Researcher: The target is the flagellar FliJ protein from Listeria grayi.

Target sequence: MEQLEVINCGLGDLAEKQDHVTKAYRRNENTRAALEEHNFQRERLFQELKETFQTGEMSVSLDELNFETRRYGQQLREKLLESEQQLKKRRRTLEEQEEELYRKRRKAAEEAR

Starting antibody Fv, with heavy (HC) and light (LC) chains each numbered sequentially: VH: EVQLQESGPSLVKPSQTLSLTCSVTGDSITSDEWSWIRKFPGNKLEYMGYIYENGGTGYHPSLKSRISITRDTSKNQYYLQLNSVTTEDTATYYCASDDLAVWGAGTTVTVSS VL: DIVLTQSPATLSVTPGDSVSLSCRASQSIGFQLHWYQQKSHESPRLLIKYVPKLESGIPSRFSGSGSGTDFTLSINSVETEDFGMYFCQQSKQLPLTFGGGTKLEIK

In silico complex, binder last:
């Protein structure tokens, strides 16, 4: 009984950690959606500005700004991908720990009989 | 110690927008996730939605078409907007931490002609 | 949506009695079940977060048990300050949902 109680508390702790991973996935999905909307609006704005400033120093400056902004957007996408991959690893680790605790729980329940 | 306090009108007419403020003290709203919950007459609780520390949001599916949760980090406040209210939106509204461990005092909003 | 069904709707007891409150989920939620107490004119108070883990500062006469779909909040030797509403809440799946509540009242 005490051994089962300790194992059940451990499963509760693990459930909390799994909940945190799930919330982090949702945060990443929300951030990705915001990034893509920003990129869409940014591309439209730069296209309008290029039609207004077709030559000269302003045209060159707009091209440079657009290039840097695209590069920054790609860096953010890469960080989001890395974060998602780390969350997948974390999820898998937590699932393995959960399977081990359930195995111990079954064994403890058999021994209590 | 984190404290939350709801404020806003106690009476709103049908078809109008309900707007509530949650003032947070003892922590920065950019360091955590924050939620809105409501309690109907008859003691039914409904989780309405949340806002992440980065400003992204998630909403209850039944409310998604008319709910908006926003924030002002300079005031350390976050907000609930609920559009097109009906008498069925009469409830006590709470703000809470994302783990629902810390709740505001609640503010009762009646929707009536 | 995961539906949480609490029973009974009302429990009438005398201080000193021991009671059990039931919460049943419409699908398995593992250990992601939480218990709250709400007294008149107060905000909900978290008792148990991720059954069976008792929150700090909650009297040991409170305990939670169960997993999967069937959960119980037990109060050993009810005290006068324990009367009020009790809610269960699940965090397995969005939207987060609450049970309909059990009112604990003096007989």
């Amino acid at each position: 009984m005490e051994q089962l109680e300790v194992i059940n508390c451990g499963l509760g702790d693990l459930a909390e950690k799994q909940d945190h991973v799930t919330k982090a996935y949702r945060r990443n999905e929300n951030t990705r959606a915001a990034l893509e909307e920003h990129n869409f609006q940014r591309e439209r704005l730069f296209q309008e500005l290029k039609e207004t400033f077709q030559t000269g120093e302003m045209s060159v400056s707009l091209d440079e700004l657009n290039f840097e902004t695209r590069r920054y957007g790609q860096q953010l996408r890469e960080k989001l991908l890395e974060s998602e991959q780390q969350l997948k690893k974390r999820r898998r680790t937590l699932e393995e720990q959960e399977e081990e605790l359930y195995r111990k729980r079954r064994k403890a329940a058999e021994e209590a009989r | 110690e984190v404290q939350l306090q709801e404020s806003g009108p106690s009476l709103v007419k049908p078809s109008q927008t309900l707007s509530l403020t949650c003032s947070v003290t003892g922590d920065s709203i950019t360091s955590d996730e924050w939620s809105w919950i409501r309690k109907f007459p008859g003691n039914k609780l409904e989780y309405m939605g949340y806002i992440y520390e980065n400003g992204g949001t998630g909403y209850h599916p039944s409310l998604k078409s008319r709910i908006s949760i926003t924030r002002d980090t300079s005031k350390n406040q976050y907000y609930l907007q609920l559009n097109s209210v009906t008498t069925e939106d009469t409830a006590t509204y709470y703000c809470a931490s994302d783990d629902l461990a810390v709740w505001g005092a609640g503010t009762t909003v009646t929707v009536s002609s | 949506d995961i539906v949480l069904t609490q029973s009974p709707a009302t429990l009438s007891v005398t201080p000193g009695d021991s009671v059990s409150l039931s919460c049943r989920a419409s699908q398995s939620i593992g250990f992601q079940l939480h218990w709250y107490q709400q007294k008149s004119h107060e905000s909900p108070r978290l008792l148990i977060k991720y059954v069976p883990k008792l929150e700090s500062g909650i009297p040991s006469r409170f305990s939670g048990s169960g997993s999967g779909t069937d959960f119980t909040l037990s109060i050993n030797s009810v005290e006068t300050e324990d009367f009020g509403m009790y809610f269960c809440q699940q965090s397995k799946q969005l939207p987060l949902t609450f049970g309909g509540g059990t009112k604990l009242e003096i007989k």

Modeller: All structures here, and all verdicts on whether binding rises, falls or holds, are computed rather than measured.

Researcher: The first round mutates LC tyrosine 50 to histidine. This CDR-L2 tyrosine lies against the target's Gly12, Ala15, Glu16 and Asp19, and hydrogen-bonds to Asp19. Is the mutation predicted to harm binding?

Modeller: Yes, it is deleterious, so the starting design remains the baseline. The variant has no reliably placed complex to inspect. Histidine's smaller ring probably cannot both cover that stretch of helix and reach Asp19.

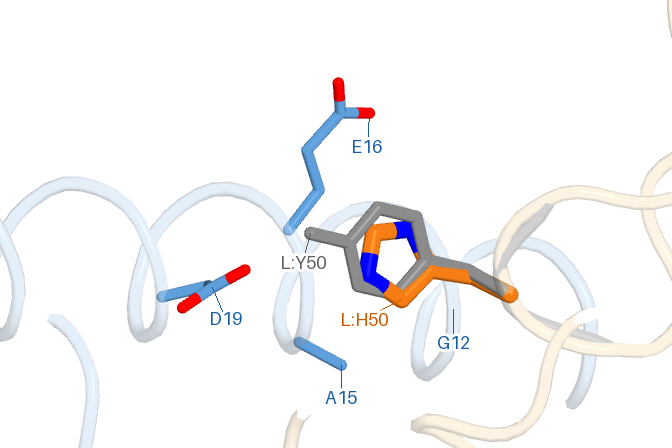
LC tyrosine 50 to histidine, overlaid on the earlier pose, with the old side chain gray, the new one orange, and target Gly12, Ala15, Glu16 and Asp19 blue. Each close-up shows one of several predicted models, with close polar atoms joined by dashes; the text follows the consensus of the predictions, so the two can differ.

Researcher: HC isoleucine 29 to valine changes a CDR-H1 residue with no consistent target contact. How does that affect predicted binding?

Modeller: It leaves binding as is, and the baseline stands. Valine also stays off the target. HC Tyr52 loses its hydrogen bond to the backbone of target Arg26, apparently at little cost.

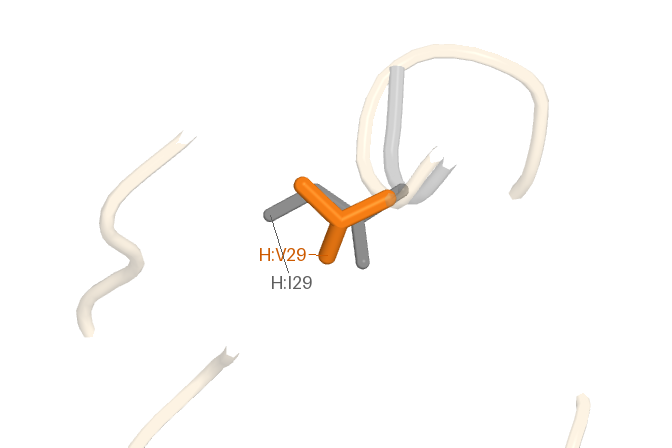
HC isoleucine 29 to valine, with no target residue near enough to draw.

Researcher: LC Leu33, in CDR-L1, has no lasting target contact either. True or false: leucine 33 to phenylalanine strengthens predicted binding.

Modeller: True, binding improves, and this becomes the baseline. Phenylalanine makes no steady contact itself, but LC Gln32 gains a hydrogen bond to the target's Ala15 backbone, and LC Ser91 gains one to Asp19. HC Tyr52 again loses its bond to Arg26. The larger side chain may act indirectly, shifting nearby loops into better positions.

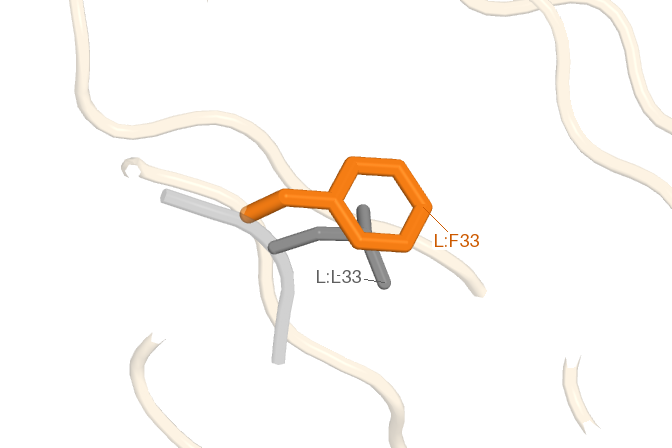
LC leucine 33 to phenylalanine, with no target residue within drawing range.

Researcher: LC Gln93, in CDR-L3, only grazes target Arg26. Is glutamine 93 to aspartate expected to be deleterious?

Modeller: No, it is neutral, and we keep the baseline. Aspartate just grazes Arg26 too, and LC Gln32 loses its bond to Ala15. An acid probably gains little from an arginine it hardly reaches.

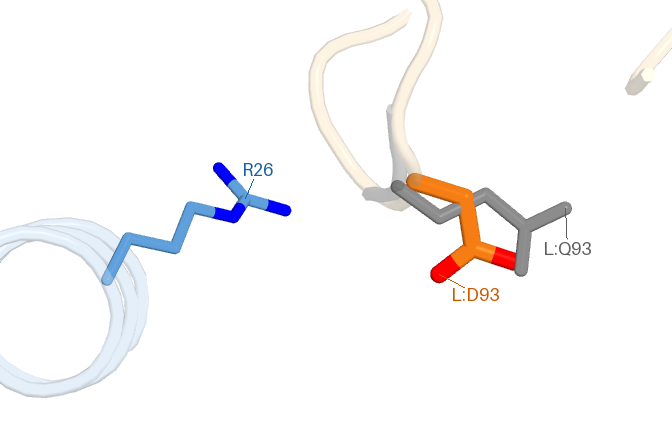
LC glutamine 93 to aspartate, beside target Arg26.

Researcher: This round pairs LC tyrosine 50 to asparagine with LC valine 51 to histidine. The tyrosine covers the target's Gly12, Ala15, Glu16 and Asp19, while the valine brushes Gly12. What happens to modelled binding?

Modeller: It erodes severely, and neither mutation is kept. The antibody has no dependable placement on the target. Losing the tyrosine's broad ring is a plausible cause, but this round cannot separate the two mutations.

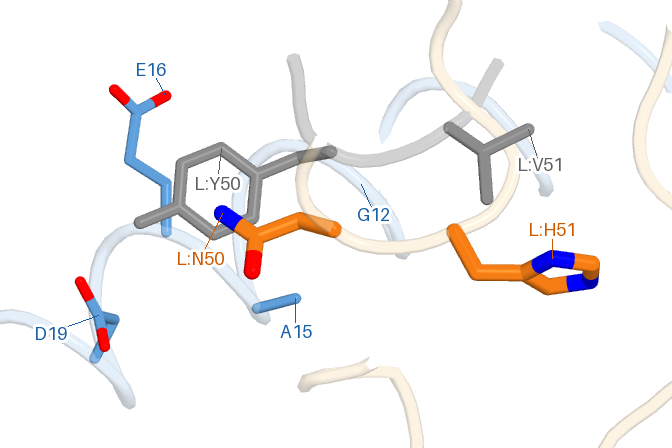
LC tyrosine 50 to asparagine and valine 51 to histidine, with target Gly12, Ala15, Glu16 and Asp19.

Researcher: HC Tyr52, in CDR-H2, rests against target Arg26, Arg27 and Asn30 and hydrogen-bonds to the Arg27 backbone. True or false: tyrosine 52 to aspartate strengthens predicted binding.

Modeller: True, binding improves, giving a new baseline. Aspartate keeps contact with Arg27 and hydrogen-bonds to Asn30, and HC Tyr50 now bonds to Asn30 as well. A compact, negatively charged hydrogen-bond acceptor seems to suit this arginine-rich patch better than a large ring, though it forms no salt bridge in the model.

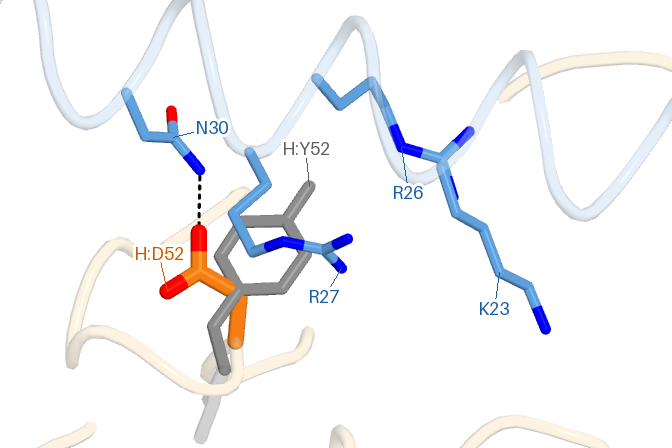
HC tyrosine 52 to aspartate, with target Lys23, Arg26, Arg27 and Asn30.

Researcher: In the same loop, HC Thr57 lightly touches target Asn30. Is threonine 57 to serine predicted to be harmful?

Modeller: No, it is neutral, so threonine stays. Serine touches Asn30 just as lightly, suggesting that the missing methyl group does little at the interface.

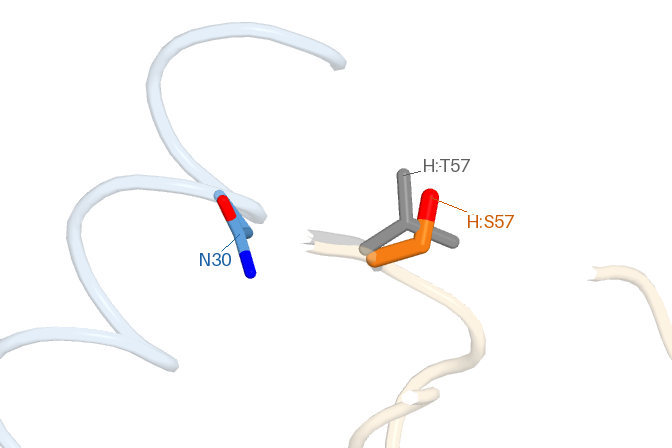
HC threonine 57 to serine, near target Asn30.

Researcher: HC aspartate 52 to serine replaces the residue that contacts target Arg27 and bonds to Asn30. What is the predicted effect?

Modeller: It erodes binding, and aspartate is retained. Serine scarcely reaches either residue. HC Tyr50 loses its bond to Asn30, and LC Gln32 loses one to target Asp19, although HC Asn54 gains one to the Arg27 backbone. Serine likely lacks the reach and charge that suit this spot.

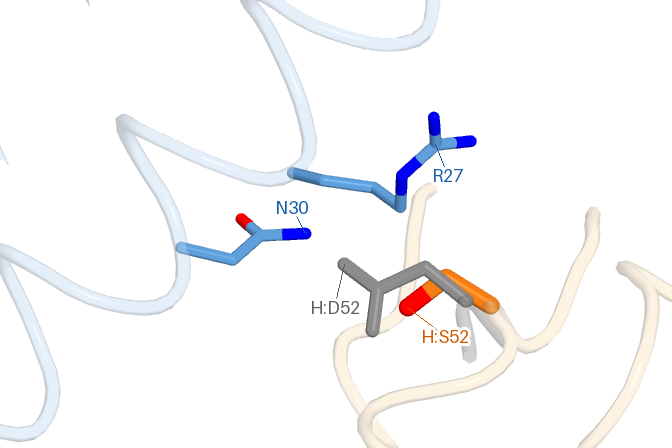
HC aspartate 52 to serine, with target Arg27 and Asn30.

Researcher: HC Gly56, also in CDR-H2, only skims target Asn30. True or false: glycine 56 to proline strengthens modelled binding.

Modeller: False; binding gets weaker, and the baseline holds. Proline actually sits more closely against Asn30, so the contacts don't explain the loss. The loop may need a backbone shape that glycine allows and proline's ring restricts.

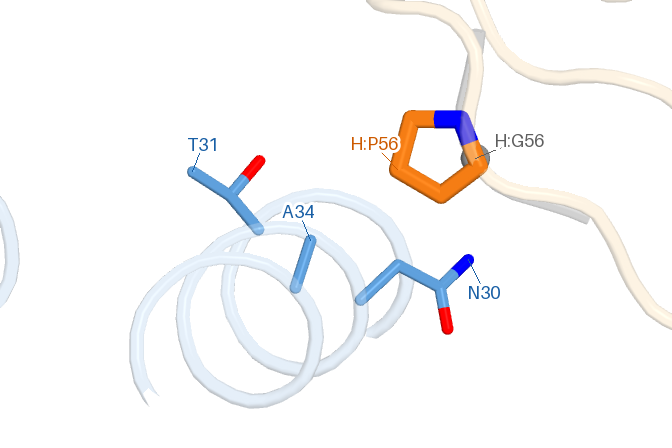
HC glycine 56 to proline, with target Asn30, Thr31 and Ala34.

Researcher: LC Pro52, in CDR-L2, lies against target Asn8 and Cys9. Is proline 52 to phenylalanine expected to hurt binding?

Modeller: No, it is neutral, and it is not carried forward. Phenylalanine contacts Asn8 but gives up Cys9. This end of the interface seems to tolerate extra bulk without rewarding it.

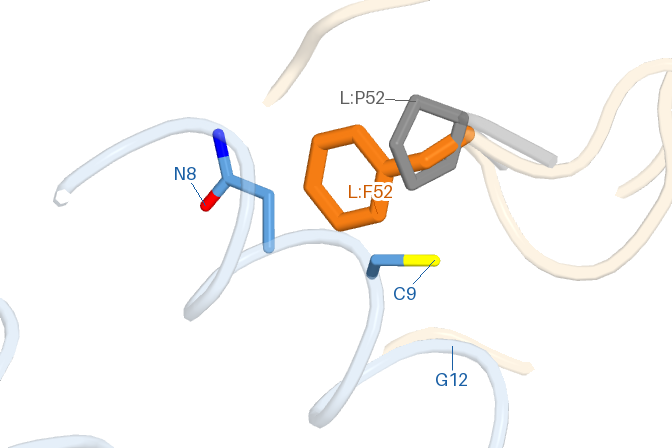
LC proline 52 to phenylalanine, with target Asn8, Cys9 and Gly12.

Researcher: HC Asn54, in CDR-H2, leans on target Arg27. How does asparagine 54 to aspartate change predicted binding?

Modeller: It erodes binding, so asparagine stays. Aspartate makes only glancing contact with Arg27 and Thr31, and LC Gln32 loses its bond to Asp19. With HC Asp52 and Glu53 already beside Arg27, another acid may repel its neighbours more than it attracts the arginine.

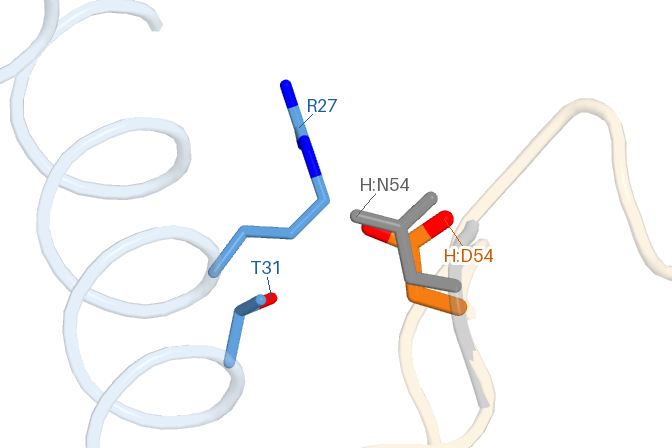
HC asparagine 54 to aspartate, with target Arg27 and Thr31.

Researcher: Now take LC tyrosine 50 to asparagine alone. The tyrosine still spans the target's Gly12, Ala15, Glu16 and Asp19, bonding to Asp19. True or false: this strengthens predicted binding.

Modeller: False; binding gets much weaker, and the baseline is unchanged. Again no trustworthy pose emerges, this time with LC Val51 intact. Histidine and asparagine can both form hydrogen bonds, so the position probably needs tyrosine's length and broad surface too.

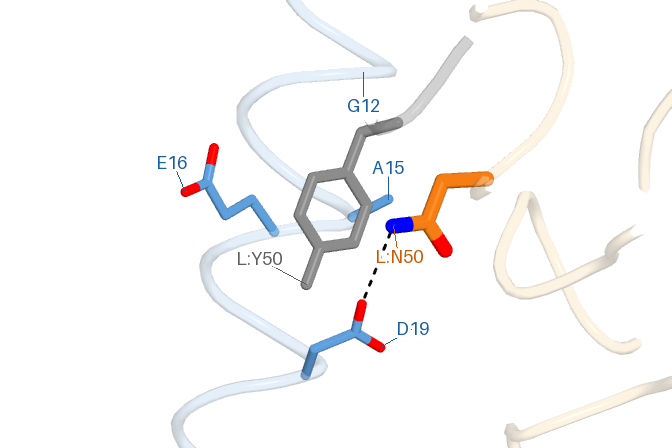
LC tyrosine 50 to asparagine, with target Gly12, Ala15, Glu16 and Asp19.

Researcher: HC Asp52 still touches target Arg27 and bonds to Asn30. Is aspartate 52 to threonine predicted to be deleterious?

Modeller: Yes, strongly, so aspartate remains. Threonine touches Arg27, but neither it nor HC Tyr50 bonds to Asn30, and LC Leu94 loses contact with target Arg26. Tyrosine, serine and threonine all lack the charge and the Asn30 bond, which may be why all trail aspartate. Threonine's branching could add a steric penalty.

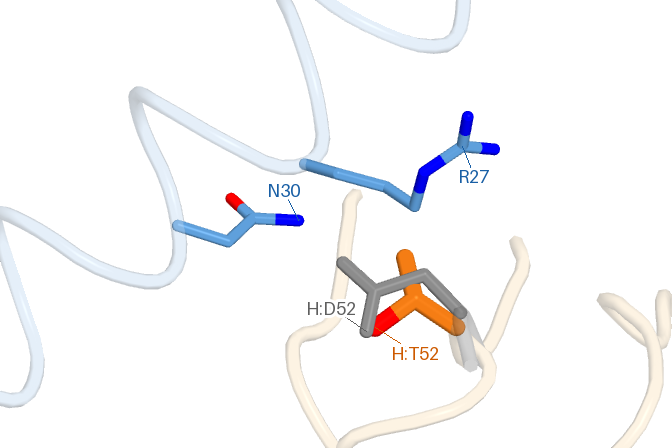
HC aspartate 52 to threonine, with target Arg27 and Asn30.

Researcher: LC Lys53, in CDR-L2, contacts target Gly12 and forms a salt bridge with Asp13. What does lysine 53 to isoleucine do to computed binding?

Modeller: It leaves binding as is, and we keep lysine. Isoleucine lies against Gly12 and Asp13 without the salt bridge, and LC Gln32 loses its bond to Asp19. Surface contact may matter more here than charge, since exposed salt bridges often contribute little.

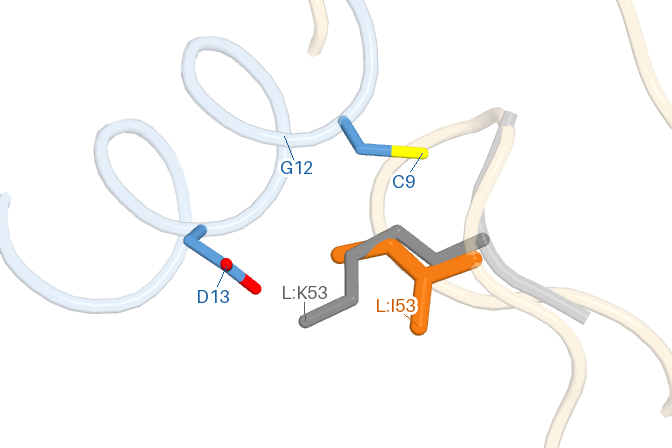
LC lysine 53 to isoleucine, with target Cys9, Gly12 and Asp13.

Researcher: This round combines LC glutamine 32 to histidine with LC proline 52 to valine. Gln32 rests on target Ala15, bonding to its backbone and to Asp19, while Pro52 touches Asn8 and Cys9. True or false: the pair strengthens predicted binding.

Modeller: True, binding improves, and both mutations enter the baseline. Histidine lies against Ala15 and Gln18 and hydrogen-bonds to Gln18 and Asp19, while valine keeps the Asn8 and Cys9 contacts. LC Phe31 loses contact with target Tyr102, and LC Lys53 sits less closely against Asp13. Histidine's reach to Gln18 could explain the gain, but neither mutation appears alone, so neither can take the credit.

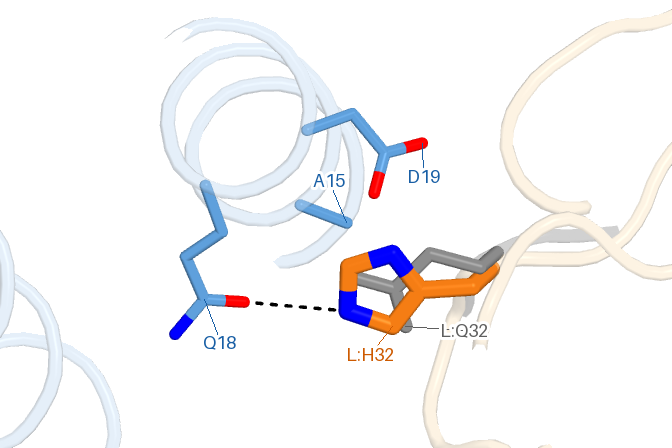
LC glutamine 32 to histidine, with target Ala15, Gln18 and Asp19.

Researcher: Which design is best overall?

Modeller: That baseline, carrying HC Asp52 and LC His32, Phe33 and Val52. It is predicted to bind far better than the starting design, with a confidently modelled interface.

Final sequence: VH: EVQLQESGPSLVKPSQTLSLTCSVTGDSITSDEWSWIRKFPGNKLEYMGYIDENGGTGYHPSLKSRISITRDTSKNQYYLQLNSVTTEDTATYYCASDDLAVWGAGTTVTVSS VL: DIVLTQSPATLSVTPGDSVSLSCRASQSIGFHFHWYQQKSHESPRLLIKYVVKLESGIPSRFSGSGSGTDFTLSINSVETEDFGMYFCQQSKQLPLTFGGGTKLEIK

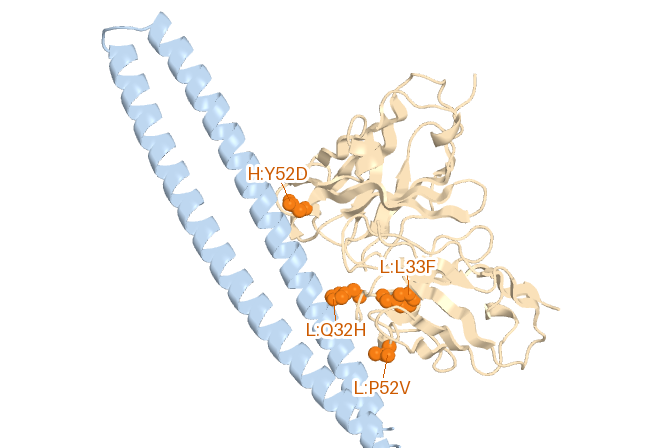
The whole final complex, with the target pale blue, the binder pale orange and side chains that differ from the start as orange spheres.

Researcher: What does this target want from a binder?

Modeller: The predictions favor gripping one long helical stretch, with different chemistry at each end. Over the target's Gly12 to Asp19, they favor tyrosine at LC 50, with LC His32 and Ser91 also hydrogen-bonding to Asp19 and phenylalanine at LC 33 behind the contact surface. LC Phe31 covers Asn8, Leu11 and Gly12, and LC Lys49 pairs with Glu16.

The basic stretch is met by acids: HC Asp98 pairs with target Lys23, and HC Glu53 with Arg27, though those pairings go untested by mutation. Aspartate is the favored residue at HC 52, bonding to target Asn30 alongside HC Tyr50.

LC 52, 53 and 93 and HC 29 and 57 appear tolerant of the substitutions tried. The predictions argue against shrinking LC Tyr50, putting serine or threonine at HC 52, adding another acid at HC 54, or replacing HC Gly56 with proline.